User: The target is an H-NS histone family protein from Burkholderiaceae.

Target sequence: MTTYKELLARKQALDAEIEQARKEEADAALATIRETIAAFGFTPDDVFGTRRKSRTAQNITPRFRHPETGETWGGRGPRPRWLKGKDPEQFRVGS

Starting minibinder: GSSPAQEAKNAFESAIAEADELIDGIEKNARSGSKRAKLKELKKAWATLKKSYQKTIAEIEAEMAQ

Computed backbone of the complex, before any changes:
């Protein structure tokens, strides 16, 4: 015959196991999404794009666009001629 | 400090926030039609996982409010 104290001890042990299992699932969640992103073939460039270039004014996926010609610059590679000698912040998209 | 239940809840919330940020980054940067089609499929897979994690969070919250 199982005593009340034995039943209480079993309940407390099970509660601890549940908490441990939840923490393990939480720890695995991030790894699962990272594996899923990689499985779809996305690269760090896809996630961060032009990657914030060393240009400190560049934020998340900022793009520059000439307001008159519509020419764009993704923030990677050589600076276009229309930005030479000009403040690029005046051409920032989304403002 | 914080209880084991609170720590588990925080870990799930942090994982969701980071995953959402990663996918948001892809949405902003992946401009080709091929990559955008893949992004659509990734969002569906993530939506399923996110629902499961949110259900677990709600269960933890209910237990903590007891």
């Amino acid at each position: 015959m199982t005593t009340y104290k034995e039943l209480l001890a079993r309940k407390q042990a099970l509660d601890a196991e549940i908490e441990q299992a939840r923490k393990e699932e939480a720890d695995a969640a991030l790894a699962t999404i990272r594996e899923t992103i990689a499985a779809f073939g996305f690269t760090p460039d896809d996630v961060f794009g032009t990657r914030r270039k060393s240009r400190t004014a560049q934020n998340i996926t900022p793009r520059f666009r000439h307001p008159e010609t519509g020419e764009t610059w993704g923030g990677r590679g050589p600076r276009p001629r229309w930005l030479k000698g000009k403040d690029p912040e005046q051409f920032r998209v989304g403002s | 400090g914080s209880s084991p239940a609170q720590e588990a809840k925080n870990a799930f919330e942090s994982a969701i926030a980071e995953a959402d940020e990663l996918i948001d980054g892809i949405e902003k940067n992946a401009r080709s039609g091929s990559k955008r089609a893949k992004l659509k499929e990734l969002k569906k897979a993530w939506a399923t996982l996110k629902k499961s994690y949110q259900k677990t969070i709600a269960e933890i919250e209910a237990e903590m409010a007891q």

Every structure and outcome here is predicted, and nothing about binding has been measured. What does the edit A15I do in the first trial?

Advisor: A15I ranks worse than the starting design. Binder Ala15, in helix 1, only grazes the target's Ala26, Ala29 and Leu30, and with isoleucine there the binder can no longer be placed confidently on the target. A branched side chain is probably too bulky where the two helices pass so close. The starting design remains the parent, the best design so far, on which the next edit is made.

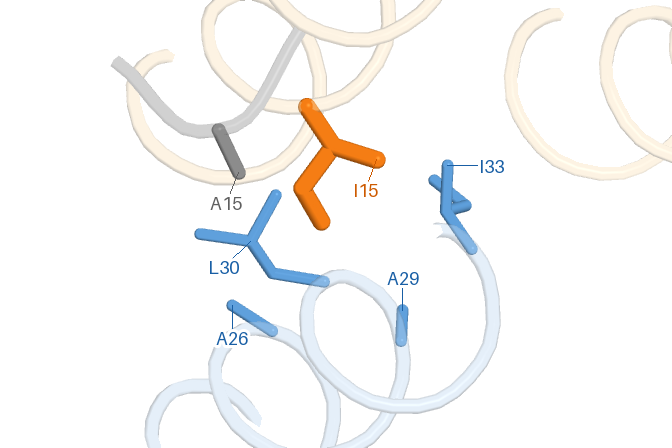
A15I beside target Ala26, Ala29, Leu30 and Ile33, with the old side chain gray, the new one orange and target residues blue. Here and below, any dashes link polar atoms that lie close in one sampled model; the text goes by what most predictions agree on, which may be fewer bonds.

User: What about F12V, a turn earlier on that helix?

Advisor: F12V ranks about the same, so the parent stays. Binder Phe12 lies against the target's Arg22, Glu25 and Ala26, whereas valine reaches only Ala26. Elsewhere, binder Ala15 settles against target Ala26, binder Lys38 hydrogen-bonds to the backbone of target Phe40, and target Phe42 trades binder Leu42 for Lys35. These gains may offset the loss of the ring.

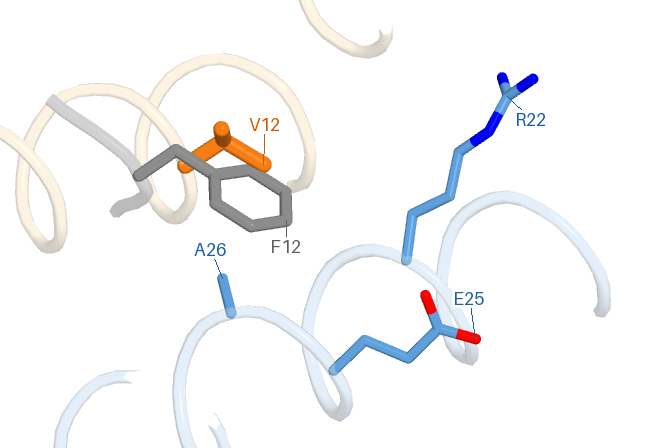
F12V with target Arg22, Glu25 and Ala26.

User: How does I26E fare?

Advisor: I26E ranks far worse. Binder Ile26, late in helix 1, nestles against a hydrophobic patch formed by the target's Ile37, Phe42 and Val47. The glutamate variant has no reliable predicted placement, likely because burying a carboxylate there strips away its water without supplying a polar partner.

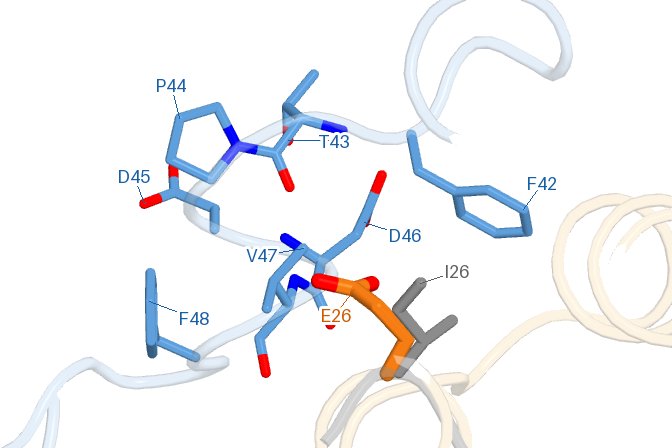
I26E laid onto the parent's pose, with the target stretch from Phe42 to Phe48.

User: And A5K, near the binder's N-terminus?

Advisor: A5K ranks better and becomes the parent. Binder Ala5 already touches the target's Glu19. Lysine keeps that contact and adds a salt bridge to the same residue. Its hydrocarbon stem can pack while its charged tip pairs with the carboxylate, which plausibly accounts for the gain.

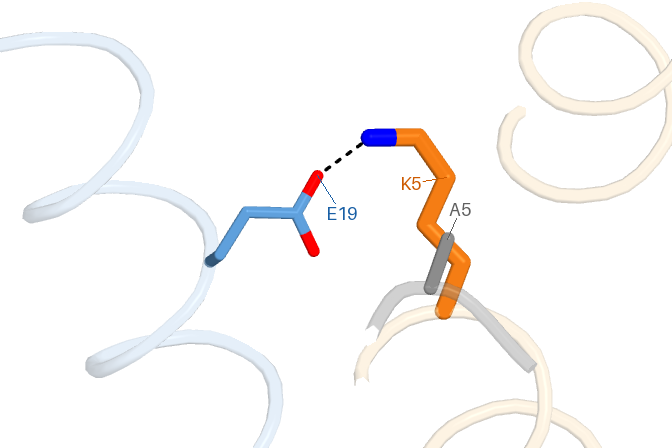
A5K next to target Glu19.

User: What happens with F12D?

Advisor: F12D ranks far worse. In this parent, binder Phe12 covers the target's Glu25, Ala26 and Ala29, and with aspartate no confident complex emerges. Since valine is tolerated, losing the ring is unlikely to be the whole cause. Aspartate probably suits the two alanines poorly and is repelled by Glu25.

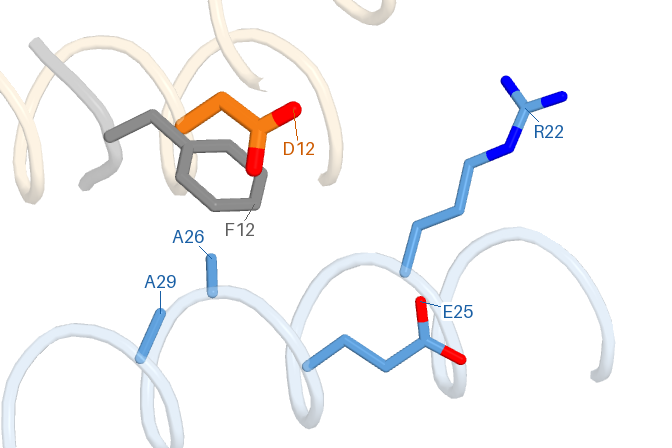
F12D with target Arg22, Glu25, Ala26 and Ala29.

User: How does E63V compare, at the end of helix 2?

Advisor: It ranks worse than the parent. Binder Glu63 forms a salt bridge with target Arg22, although it also sits near the like-charged target Glu19. Valine makes no lasting contact with the target. The salt bridge appears to be worth more than any relief from that repulsion.

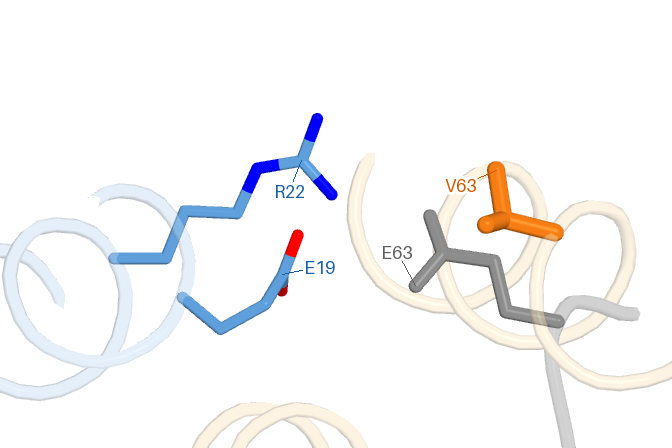
E63V near target Glu19 and Arg22.

User: What does I26V do?

Advisor: I26V leaves the ranking essentially unchanged and is not carried forward. Binder Ile26 rests on the target's Phe42 and Val47 in this parent, and valine keeps both contacts. A salt bridge also appears between binder Glu7 and target Lys23. A slightly smaller branched hydrophobe seems to serve this patch equally well.

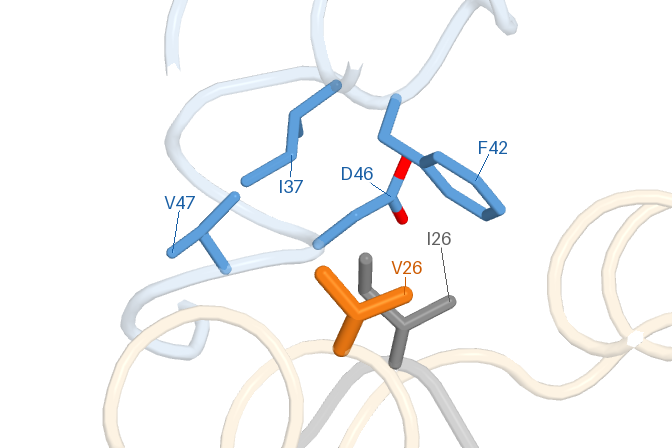
I26V with target Ile37, Phe42, Asp46 and Val47.

User: And A45I, in helix 2?

Advisor: A45I ranks better, so the parent now carries A5K and A45I. Binder Ala45 touches only Phe40 on the target, while isoleucine reaches Thr36 as well. The bridge from binder Glu7 to target Lys23 appears here too, but it accompanies I26V without improving the rank. Fuller hydrophobic packing around target Phe40 is therefore the likelier reason.

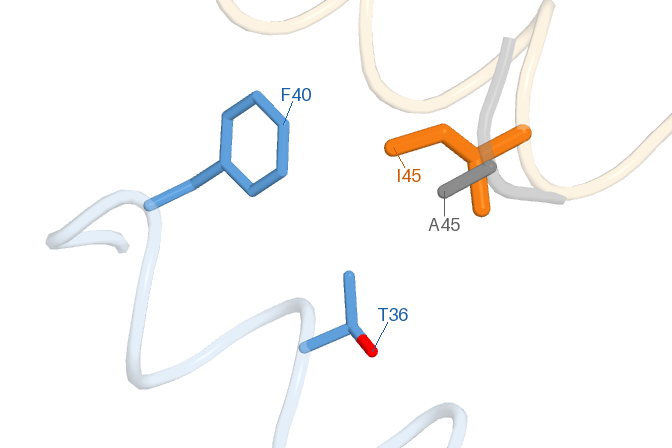
A45I beside target Thr36 and Phe40.

User: What comes of K5N?

Advisor: With K5N the design ranks far worse. Binder Lys5 lies along target Glu19 and pairs with its charge, whereas asparagine merely brushes target Arg22. The edit does remove a positive charge from near that arginine, but a short, neutral side chain apparently cannot replace either the packing or the salt bridge.

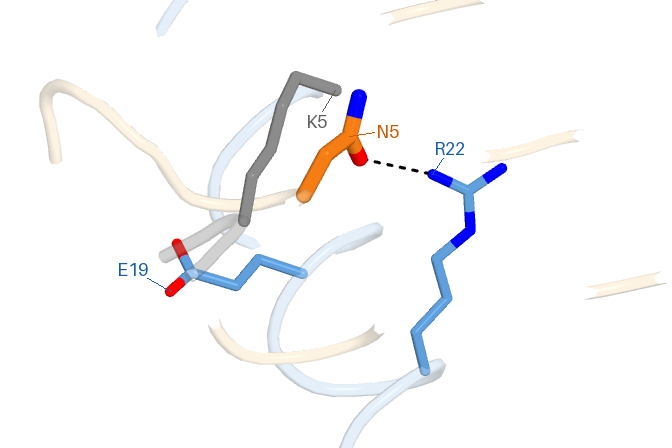
K5N with target Glu19 and Arg22.

User: How about Y53P?

Advisor: Y53P ranks far worse. Binder Tyr53, in helix 2, leans on target Ala29, while proline meets target Glu25 instead. Helix 1 shifts as well: binder Pro4 loses target Glu19, binder Ala8 picks it up, and binder Lys5 gives up its salt bridge and touches the target's Asp15 and Ala16. Proline lacks the backbone hydrogen that a helix needs, so it may distort helix 2 and change how the whole binder sits.

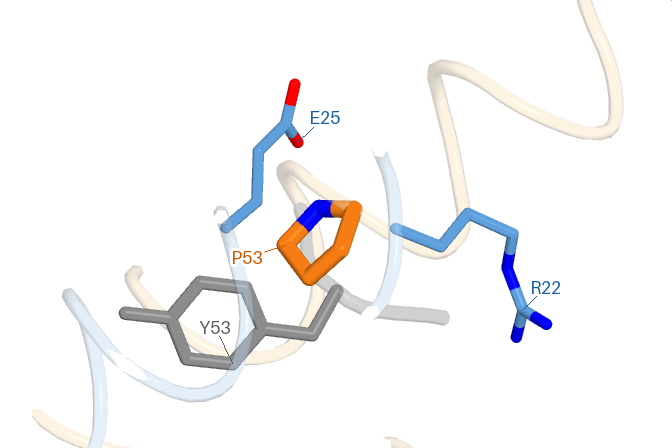
Y53P with the parent laid onto the new pose, showing target Arg22 and Glu25.

User: What is the result of K38F?

Advisor: K38F also ranks far worse. Binder Lys38, early in helix 2, runs across the target's Phe40 and Phe42 and hydrogen-bonds to the backbone of Phe40. The variant cannot be positioned with confidence. Although its neighbours are aromatic, phenylalanine cannot donate that hydrogen bond, and its rigid ring may not fit where a flexible chain does.

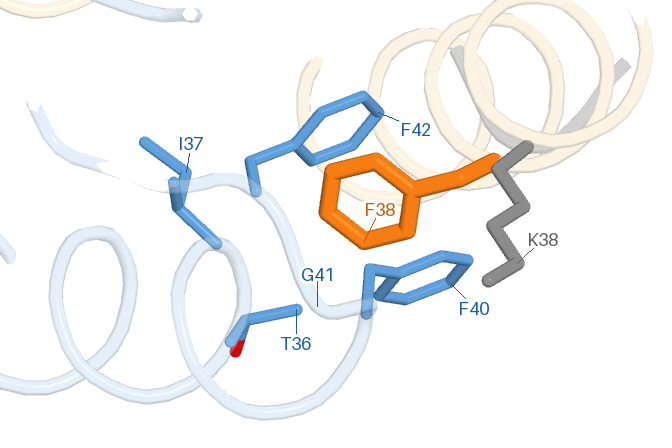
K38F laid onto the parent's pose, with target Thr36, Ile37, Phe40, Gly41 and Phe42.

User: What about I26W?

Advisor: I26W ranks far worse than the parent. Binder Ile26 here contacts the target's Ile37, Phe42 and Val47, and tryptophan leaves the predicted arrangement uncertain. It is hydrophobic but probably too large. Taken with the valine and glutamate variants, this suggests that the site needs a side chain both nonpolar and compact.

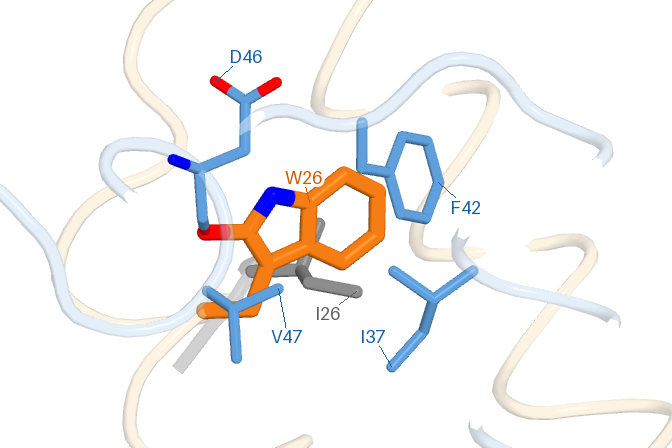
I26W among target Ile37, Phe42, Asp46 and Val47.

User: How does E41A do?

Advisor: E41A ranks level with the parent, which keeps its glutamate. Binder Glu41 touches target Phe40, and so does alanine. The contact presumably comes from the part of the side chain nearest the backbone, with the charge contributing little.

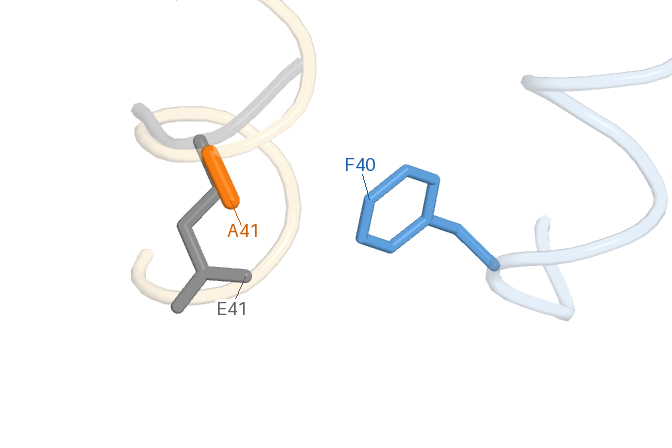
E41A next to target Phe40.

User: And I60Q?

Advisor: That edit ranks far worse. Binder Ile60, late in helix 2, presses against target Arg22, and the glutamine variant yields no dependable model of the complex. Arginine has a nonpolar stem beneath its charged tip, which isoleucine may cover better than a polar amide can. The isoleucine might also help hold the binder's own helices together.

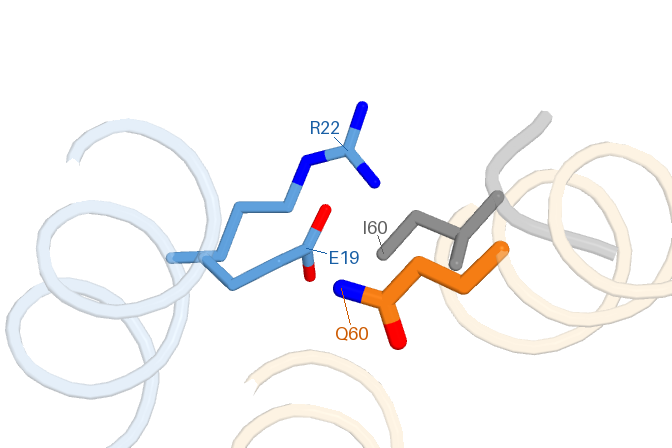
I60Q near target Glu19 and Arg22.

User: What does G25L change?

Advisor: G25L ranks worse. Binder Gly25, in helix 1, only skims the target's Asp46 and Val47, while leucine makes real contact with target Val47 and Phe48. However, binder Leu22 loses target Val47, binder Lys38 loses its hydrogen bond to target Phe40, and binder Glu7 loses its bridge to target Lys23. The added bulk seems to gain local packing by unsettling the wider fit.

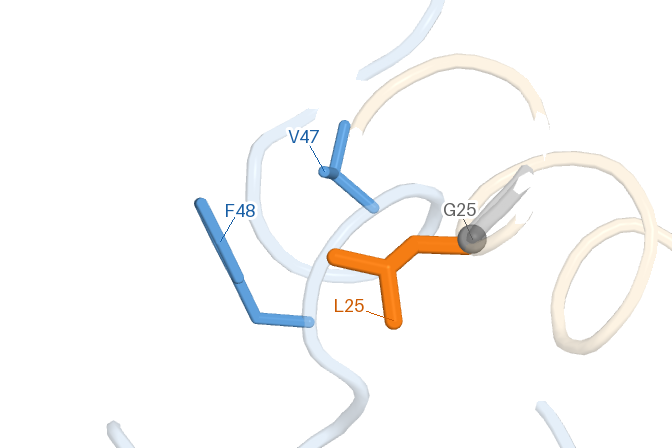
G25L with the parent laid onto the new pose, showing target Val47 and Phe48.

User: Where does A19M land?

Advisor: A19M ranks far worse. Binder Ala19, in the middle of helix 1, sits against target Ile33. Methionine keeps that contact and extends to target Ile37, but the binder's Ile26 and Leu42 both lose their contact with Ile37. The long side chain may act as a wedge, displacing residues that already fit well.

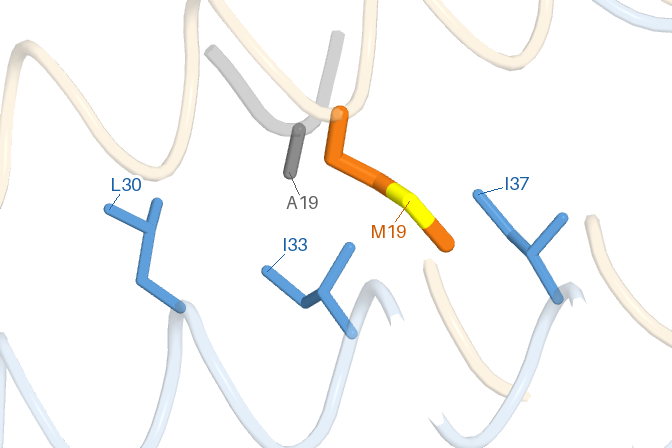
A19M with target Leu30, Ile33 and Ile37.

User: What happens with A8K?

Advisor: The A8K variant ranks far worse. Binder Ala8 lies just within reach of the target's Glu19, Arg22 and Lys23, and with lysine the prediction finds no convincing placement. Lysine could in principle pair with Glu19, as it does from binder position 5. From here it probably crowds the target helix and comes too near the two positive residues.

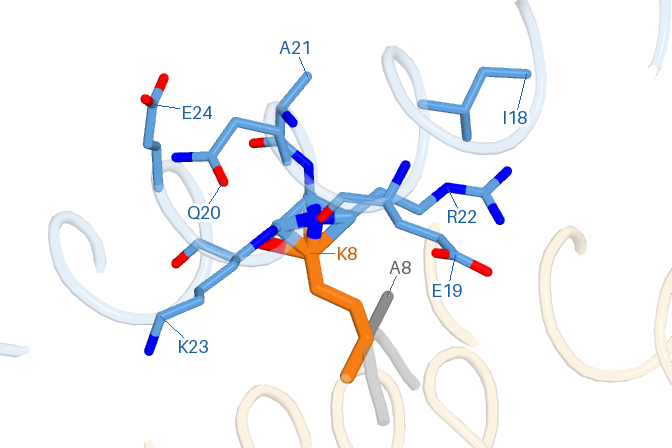
A8K with the target stretch from Ile18 to Glu24.

User: How does Y53L fare?

Advisor: Y53L ranks better and is carried forward. Leucine touches target Ala29 just as binder Tyr53 does. Meanwhile binder Ala15 gains contact with target Ala26, binder Phe12 loses target Glu25, and binder Leu42 loses target Phe42. These contacts do not clearly explain the gain. Leucine is smaller than tyrosine and, unlike proline, favors a helix, so it may let the binder seat more comfortably.

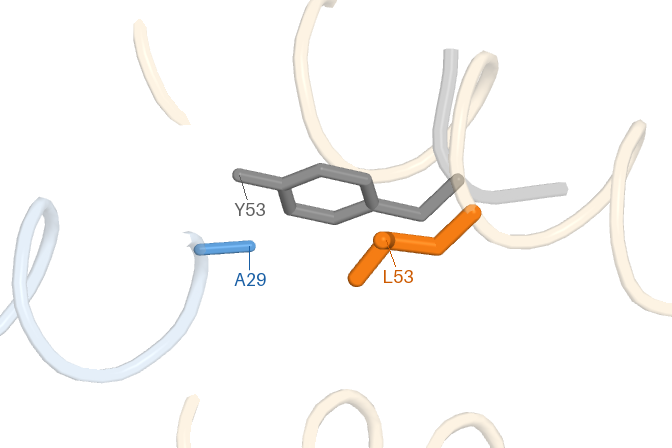
Y53L beside target Ala29.

User: Which design ranks best overall?

Advisor: The one carrying A5K, A45I and Y53L. It ranks far better than the start, and its interface is predicted with confidence.

Its sequence is: GSSPKQEAKNAFESAIAEADELIDGIEKNARSGSKRAKLKELKKIWATLKKSLQKTIAEIEAEMAQ

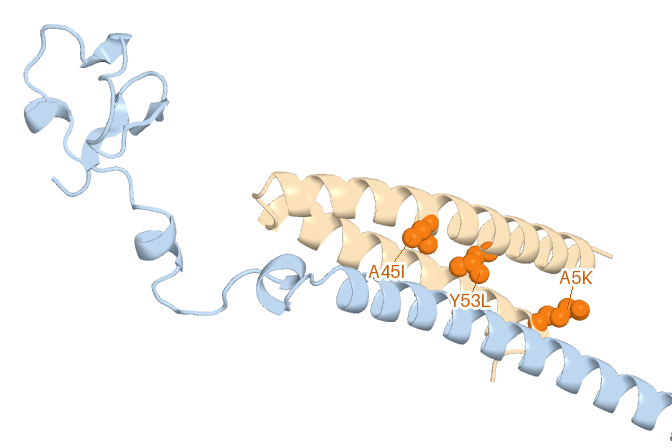
The whole final complex, with the target pale blue, the binder pale orange and the side chains changed by A5K, A45I and Y53L as orange spheres.

User: What does this target want from a binder?

Advisor: The predictions favor a close-fitting hydrophobic face over the target's Ile33, Ile37, Phe40, Phe42 and Val47. The binder supplies it through Ala19, Leu22 and Ile26 on helix 1 and Leu42, Ile45, Trp46 and Leu49 on helix 2, though of these only positions 19, 26 and 45 are varied. Position 26 suits isoleucine or valine, and position 45 prefers isoleucine to alanine. Along the target's Arg22, Ala26 and Ala29, the favored binder residues are again nonpolar: phenylalanine or valine at 12, leucine at 53 and isoleucine at 60.

Around that face, the predictions favor complementary charges, with binder Lys5 against target Glu19 and binder Glu63 against target Arg22. The binder's Glu7, Glu18 and Lys35 form further modelled salt bridges to the target's Lys23, Arg34 and Asp46, respectively, but no trial edits them. Beside target Phe40, binder position 38 does much better with lysine than with phenylalanine, while position 41 accepts glutamate or alanine.

The predictions argue against extra bulk at binder positions 8, 15, 19 and 25, where small residues seem to allow a close approach. They also disfavor negative charge at 12 or 26, tryptophan at 26, a polar amide at 5 or 60, and proline at 53 within helix 2.